# Designing a nanobody against a DUF2622 domain-containing protein

The target, a DUF2622 domain-containing protein from Enterobacterales: MKIYTVRVELNDPASGDYDDLHKKMMTAGFSKTIESSEGIVYHLPDAEYEFKSETETIRTVLDKAYQVATGIKSGSRVLVTESAGRMWKGLKKV

The starting nanobody (VHH): QVQLQESGGGLVQPGGSLRLSCAASGDISSIISMGWYRQAPGHQRELVAVKWNDDSTLYTESVKGRFTISRDNARKMVYLQMNSLKPEDTAVYYCNALGASSGPSDADAYWYWGQGTQVTVSS

Backbone model:
Amino acid sequence: MKIYTVRVELNDPASGDYDDLHKKMMTAGFSKTIESSEGIVYHLPDAEYEFKSETETIRTVLDKAYQVATGIKSGSRVLVTESAGRMWKGLKKV
Amino acid sequence: QVQLQESGGGLVQPGGSLRLSCAASGDISSIISMGWYRQAPGHQRELVAVKWNDDSTLYTESVKGRFTISRDNARKMVYLQMNSLKPEDTAVYYCNALGASSGPSDADAYWYWGQGTQVTVSS
Repeated sequence: MKIYTVRVELNDPASGDYDDLHKKMMTAGFSKTIESSEGIVYHLPDAEYEFKSETETIRTVLDKAYQVATGIKSGSRVLVTESAGRMWKGLKKV
Repeated sequence: QVQLQESGGGLVQPGGSLRLSCAASGDISSIISMGWYRQAPGHQRELVAVKWNDDSTLYTESVKGRFTISRDNARKMVYLQMNSLKPEDTAVYYCNALGASSGPSDADAYWYWGQGTQVTVSS
């Protein structure tokens, strides 16, 4: 199981574009939440996503997220990191 | 190189149906998605539907429930079934294939396009 952290920044976003992004990213299999080792679910920061896969590579995850983001606004930016570990403070519980 | 050839466009009355087909050839081993975009006169090209290798799909909101994308990986084909067509669907429809990124630093994923097929919805 590989875990990817995905950050998206839309280019010149209009009102509602980030809502559209969140909906489409979730449809494409990206999650807006993160689960602690104790099973508590938290909201990730805005425009940040988790993607879990046994088979996807960092390149294919990047290209998928990029296709979603640029389908809303050309010139949008995406960063994907294969996570070795995640820690957080201040995230809201689901 | 990936080459894409569309077929199935035409003139149809509102409420009608069309099925678009796209055949892919060439070096398709690196393709991560196939899909459909459209461009109406005076508008930018917009995503209509995409299907990724993990079978996940995405549709633009205006076509949800009316259009269905499917892929036949053995035949290297992608299809767009378009039902309940509206005049607003009139556009040139382009088959798209997205190749995996070749570099780490920019948006250099390979975007492959067909020649386009005209769909006209008019009474």

The site centres on a target helix carrying D63, K64, Y66 and Q67, with T27 and A28 nearby. Binder S33, W52 and N96, from CDR1, CDR2 and CDR3 respectively, all hydrogen-bond to target Q67. Residues are numbered sequentially along each chain, not by an antibody scheme.

The structures and binding effects described here are computed, not measured. Each step makes one or more replacements in the baseline, the best design so far.

## Polar contacts along the helix

Step 1 combines D54L, S56L and N96R. Binder D54 forms a salt bridge with target K64 and lies near the like-charged E56, while binder S56 and N96 hydrogen-bond to target K64 and Q67, respectively. Predicted affinity falls sharply. No reliable binding geometry emerges, possibly because leucines cannot supply the polar contacts to K64, although the bulky arginine may also interfere.

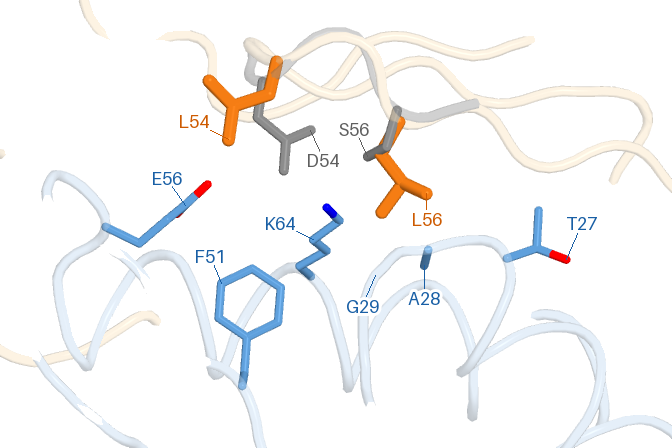
D54L and S56L overlaid on the baseline pose near target E56 and K64, with old side chains gray, new ones orange and target residues blue. Here and below, any dashes link polar atoms that lie close in one sampled model; a bond that most other predictions lack is treated as absent in the text.

Step 2 makes S33Q, S56I and G103F, one in each CDR. The serines hydrogen-bond to target Q67 and K64, respectively, and the glycine grazes target R59. Predicted binding is greatly reduced, and the nanobody's placement becomes uncertain. Every replacement adds bulk, so crowding is plausible, but none can be singled out.

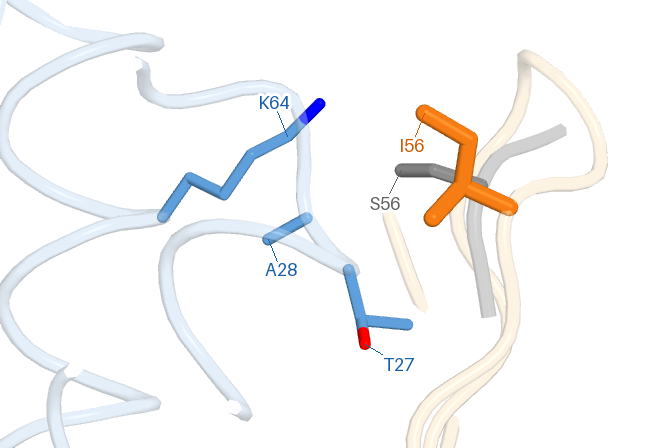
S56I beside target T27, A28 and K64.

Step 3 introduces D54N, G103K and A107I. Binder D54 pairs with target K64; in CDR3, G103 brushes target R59 and A107 has no consistent partner. The set is predicted to weaken binding severely, leaving no convincing complex. Removing an acid near K64 and adding a base near R59 could both be electrostatically unfavorable.

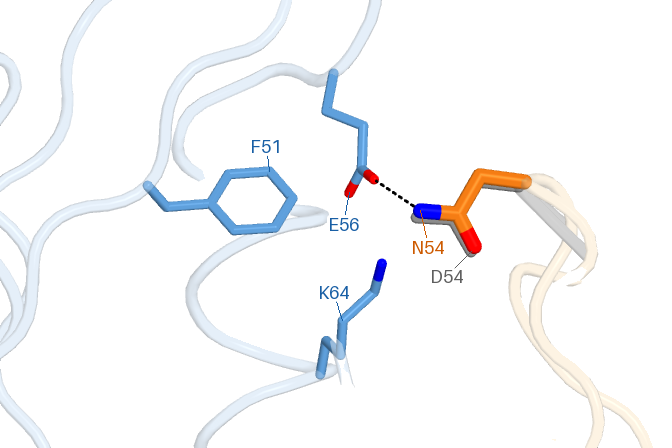
D54N with target F51, E56 and K64.

## Hydrophobic contacts of CDR2

Step 4 makes W52Y alone. Besides hydrogen-bonding to target Q67, the tryptophan rests against A28, K64, Q67 and V68. Predicted affinity decreases steeply, and the variant has no dependable pose. In this setting, the smaller tyrosine ring probably cannot cover the same surface while keeping the hydrogen bond.

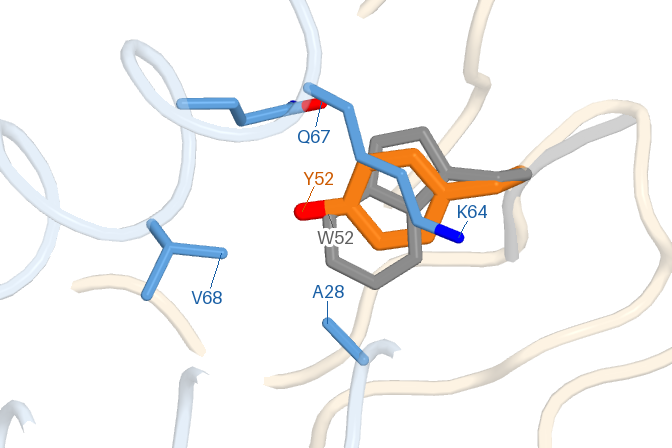
W52Y overlaid on the baseline pose, with target A28, K64, Q67 and V68.

Step 5 makes L58I, replacing a leucine that lies against target K24 and T27. Predicted affinity rises greatly, and L58I enters the baseline. Isoleucine keeps the same partners, while new packing appears elsewhere: binder L47 meets target G71, binder V50 meets target Q67, and binder S56 meets target A28. Branching closer to the backbone may let this face of the nanobody sit more snugly.

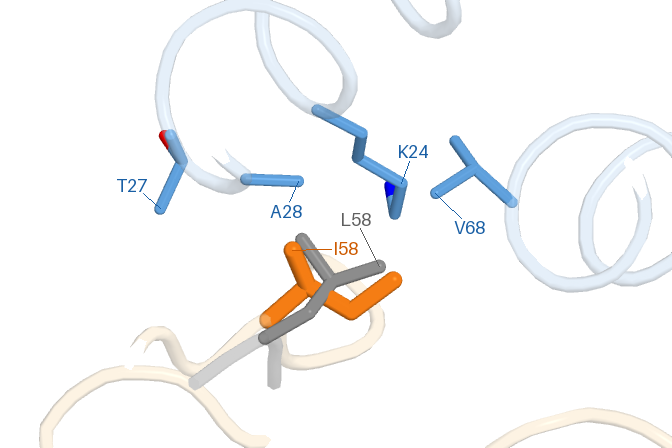
L58I beside target K24, T27, A28 and V68.

## CDR1 and CDR3 around target D63

Step 6 combines W52D, L98W and A100R. Binder W52 covers the patch around target K64 and Q67, binder L98 contacts D63 and Q67, and binder A100 just reaches D63. Predicted binding is much reduced, with no well-defined complex. Losing the aromatic surface at 52 could account for this, as could crowding from the larger CDR3 residues.

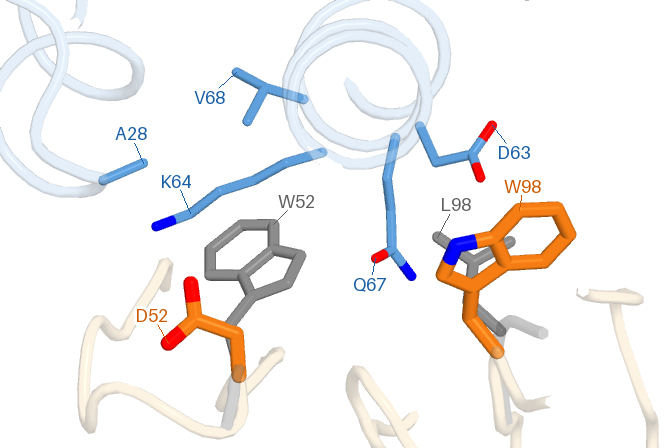
W52D and L98W overlaid on the baseline pose near target D63, K64 and Q67.

Step 7 applies I58L, A100S and W111H. The isoleucine contacts target K24 and T27, the alanine skims D63, and the tryptophan leans on Y66 and Q67. Predicted affinity falls a long way, and the binding mode is unresolved. Reversing step 5 likely contributes, but the starting design finds a pose with leucine, so the CDR3 replacements may add to the loss.

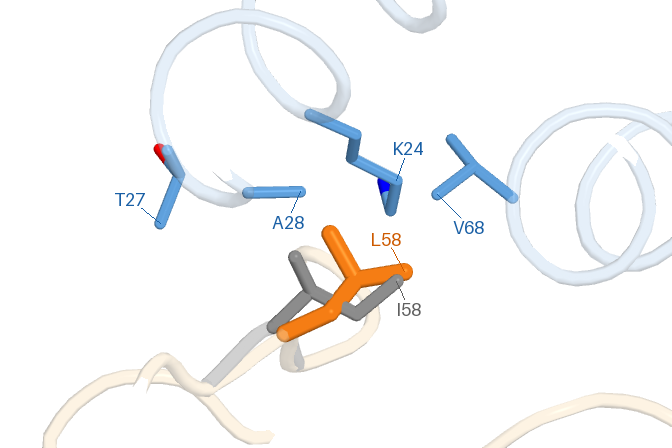
I58L overlaid on the baseline pose near target K24 and T27.

Step 8 makes S33K, Y59F and S101T. Binder S33 hydrogen-bonds to target Q67, and binder Y59 lightly touches K24. Binder S101 hydrogen-bonds to target D63, rests on R59 and makes backbone hydrogen bonds with both. These replacements are predicted to weaken binding greatly. The variant cannot be placed reliably; perhaps the snug polar sites of the serines leave little room for lysine or threonine.

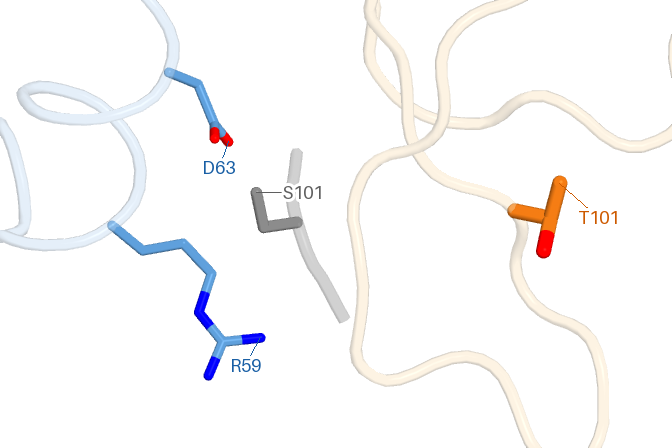
S101T overlaid on the baseline pose, with target R59 and D63.

Step 9 makes I32R in CDR1, where isoleucine sits against target D63. Predicted affinity decreases sharply. The arginine contacts target T60 and forms a salt bridge with D63, but binder S101 loses its hydrogen bonds to that aspartate. The two loops appear to compete for D63, so a new salt bridge can cost more than it brings.

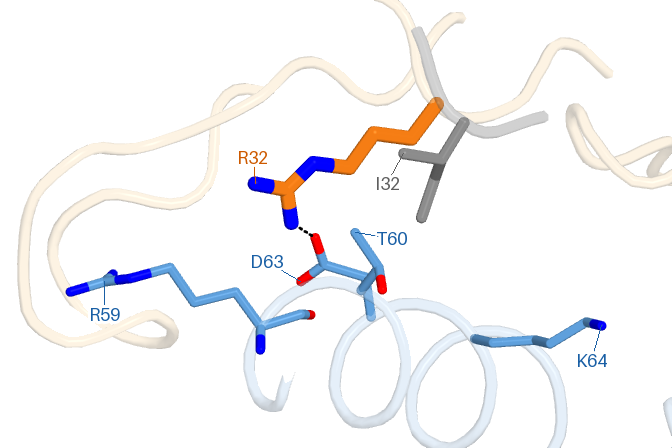
I32R among target R59, T60, D63 and K64.

## The surface around target K64 and Q67

Step 10 combines W52L, T57S and G99Q. The tryptophan spans target A28, K64, Q67 and V68, whereas the threonine and glycine only brush target T27 and D63, respectively. Predicted binding is severely reduced, and no clear pose remains. Leucine lacks both the ring and the hydrogen-bond donor of tryptophan, a plausible cause that this combination does not isolate.

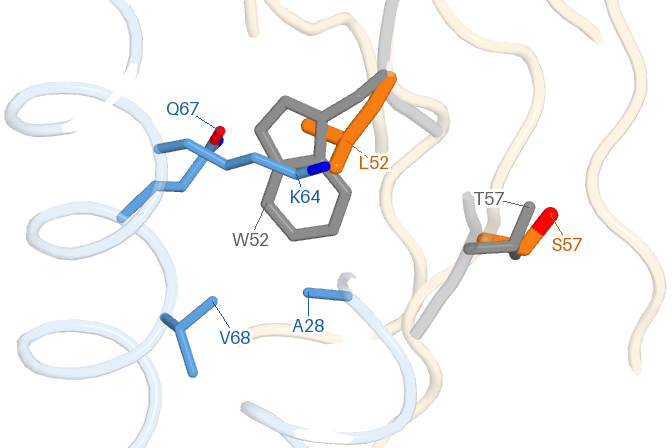
W52L and T57S overlaid on the baseline pose near target A28, K64, Q67 and V68.

Step 11 makes W52Y in the baseline carrying I58, where the tryptophan has the same partners as in step 4. Predicted affinity falls steeply, again without a credible complex. The packing gained with I58 is apparently not enough to support tyrosine here.

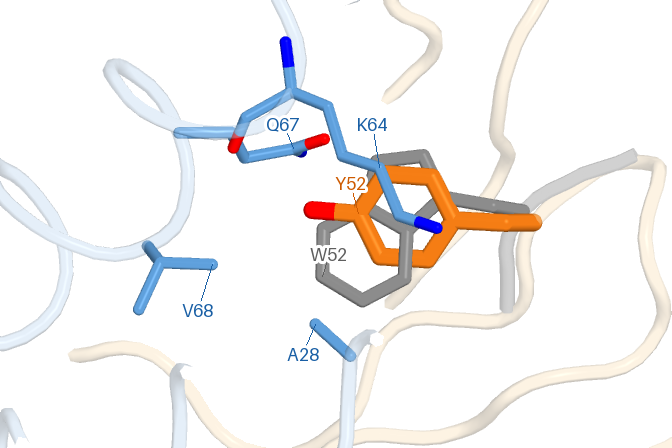
W52Y overlaid on the baseline pose beside target A28, K64, Q67 and V68.

Step 12 combines I32R, W52Y and L98F. The isoleucine touches target D63, the tryptophan covers A28, K64, Q67 and V68, and the leucine lies on D63 and Q67. Predicted binding is improved, and all three replacements join the baseline.

The nanobody shifts on the target. Binder Y52 now lies over target T60, D63 and K64 while hydrogen-bonding to Q67, and binder F98 rests on Y66 and Q67. Binder R32 forms a salt bridge with target D63, despite also lying against the like-charged R59. Binder D54 trades its salt bridge with K64 for packing and a hydrogen bond at target T60, and binder S56 hydrogen-bonds to target E56. The L47 and V50 contacts from step 5 disappear.

On the same baseline, I32R and W52Y are each strongly unfavorable alone, so the replacements seem to depend on one another, probably through the shifted pose. F98 may help establish that pose, but it is not tested separately.

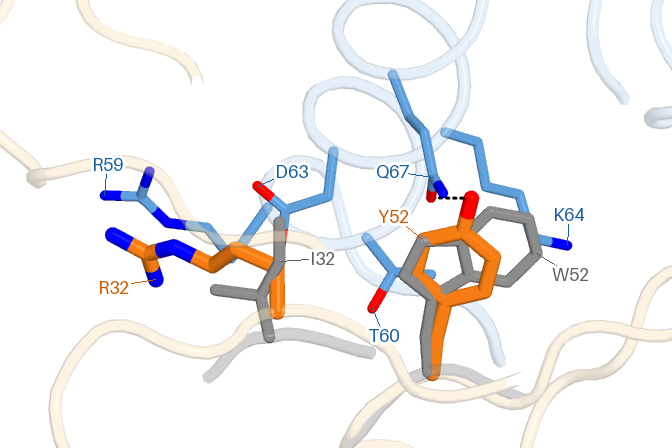
W52Y and I32R near target R59, T60, D63, K64 and Q67, with the old binder overlaid on the new pose.

## The flanks of the site

Step 13 makes W111F in CDR3, where the tryptophan now contacts target Q67 and G71. Predicted binding is essentially unchanged, and the baseline keeps W111. Phenylalanine retains those partners and adds target T70, while binder N96 loses its hydrogen bond to Q67. Either ring seems adequate, perhaps because the gain and loss offset each other.

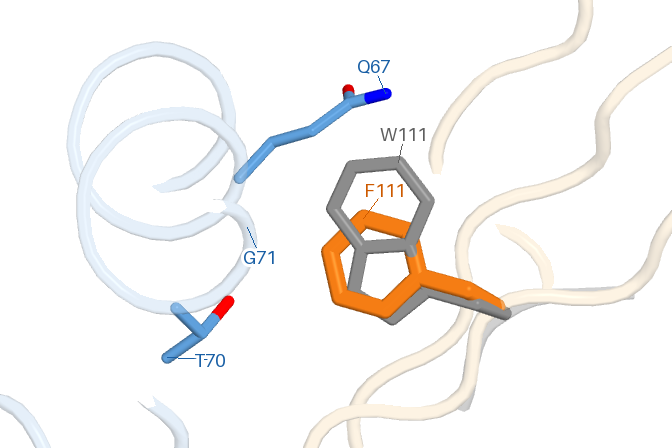
W111F beside target Q67, T70 and G71.

Step 14 introduces R32E, I58Y and D108V. Binder R32 pairs with target D63, binder I58 nestles against T27, A28 and K64, and binder D108 makes a backbone hydrogen bond with Y66. Predicted affinity decreases greatly, with no trustworthy geometry. Glutamate could repel D63, and tyrosine could overfill the isoleucine's space, though the effects cannot be separated.

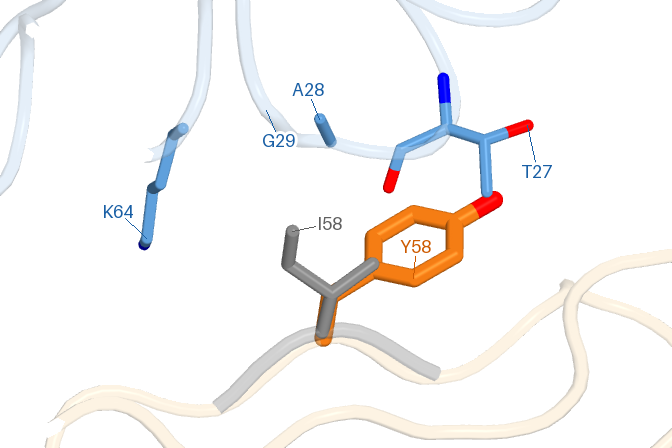
I58Y overlaid on the baseline pose near target T27, A28, G29 and K64.

## Binder position 52 against the helix

Step 15 makes Y52L, replacing the ring that lies across target T60, D63 and K64 and hydrogen-bonds to Q67. This is predicted to weaken binding drastically, and the pose is no longer defined. Hydrophobicity alone appears insufficient, since leucine offers neither a flat face nor a polar group.

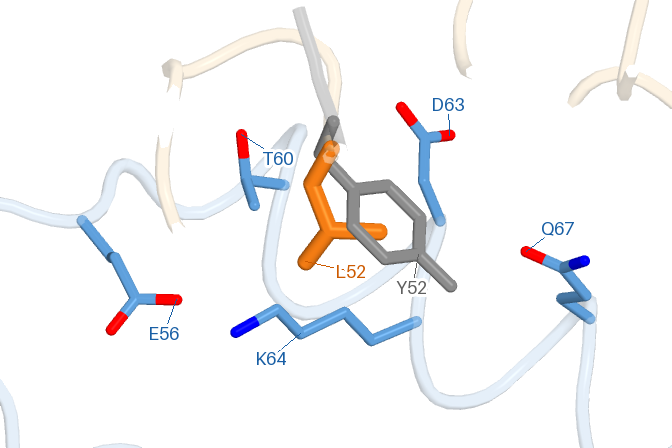
Y52L overlaid on the baseline pose near target T60, D63, K64 and Q67.

Step 16 makes Y52W, placing the original residue where tyrosine meets target T60, D63, K64 and Q67. Predicted affinity falls. Tryptophan keeps the K64 contact and the Q67 hydrogen bond but no longer covers T60 or D63. Binder I58 also loses target K64, and binder N96 loses its bond to Q67. The larger ring probably fits the shifted interface less well, reversing the preference seen in steps 4 and 11.

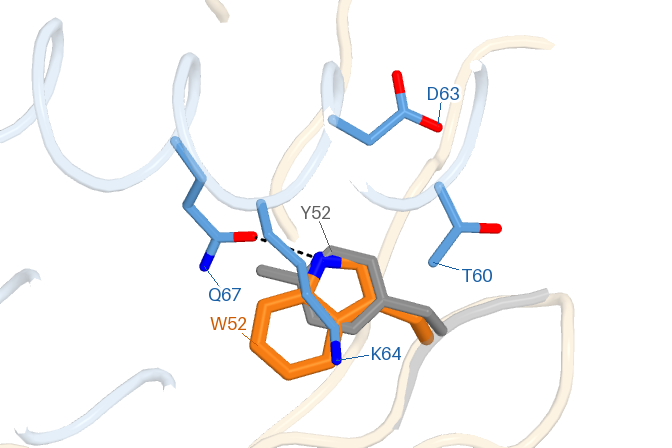
Y52W with target T60, D63, K64 and Q67.

Step 17 makes Y52H, exchanging the tyrosine that covers target T60, D63 and K64 for a smaller polar ring. Predicted binding is reduced. The nanobody adopts a different pose, with histidine against target Q67, T70 and G71, hydrogen-bonded to T70 and the backbone of G71. Histidine may be too small to hold the baseline arrangement, and its new contacts apparently do not compensate.

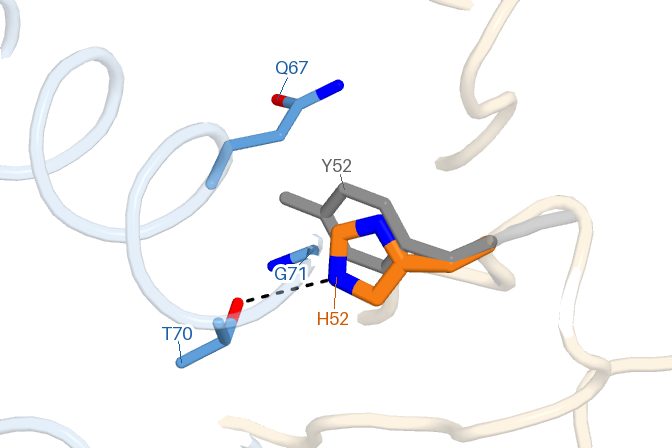
Y52H near target Q67, T70 and G71, with the old binder overlaid on the new pose.

Step 18 makes Y52D, again replacing the tyrosine in contact with target T60, D63, K64 and Q67. Predicted affinity decreases sharply, and no reliable complex is modelled. Aspartate removes the ring's packing surface and probably brings a negative charge too close to target D63.

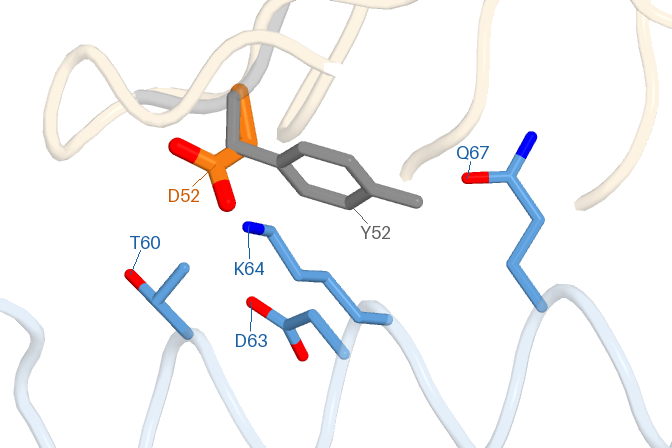
Y52D overlaid on the baseline pose, with target T60, D63, K64 and Q67.

## The whole interface

The best design comes from step 12 and carries I32R, W52Y, L58I and L98F. Its interface is modelled with confidence, and its predicted binding is greatly improved over the start.

Its sequence: QVQLQESGGGLVQPGGSLRLSCAASGDISSIRSMGWYRQAPGHQRELVAVKYNDDSTIYTESVKGRFTISRDNARKMVYLQMNSLKPEDTAVYYCNAFGASSGPSDADAYWYWGQGTQVTVSS

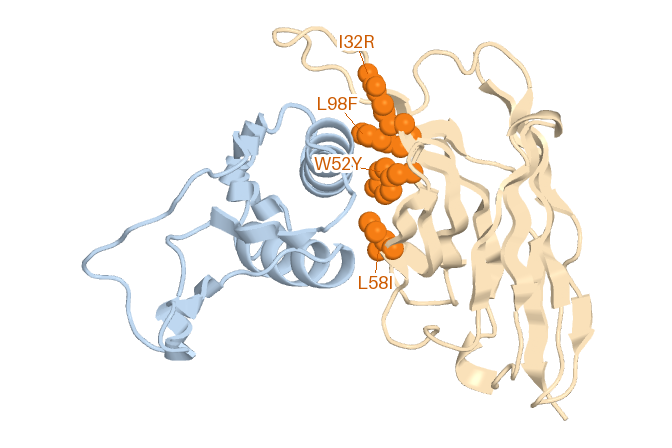
The final complex, with the target pale blue, the binder pale orange and side chains that differ from the start as orange spheres.

The predictions favor a binder that surrounds target Q67 with hydrogen-bonding groups, here S33, Y52, N96 and framework Y37, and covers the adjoining helix with aromatic rings. Position 52 does best with a large ring that can hydrogen-bond: tryptophan alongside I32 and L98, or tyrosine alongside R32 and F98. The latter set is preferred and is best carried over as a unit, with R32 paired to target D63 and F98 against target Y66. On the flanks, isoleucine at 58 suits target T27 and A28, and either tryptophan or phenylalanine at 111 suits the surface near target G71.

The predictions disfavor leucine or aspartate at 52 and, less strongly, histidine. They also disfavor introducing R32 or Y52 alone. Combinations that replace the polar contacts at binder positions 33, 54, 56 or 101 fare poorly in the earlier pose, although the individual causes remain unresolved.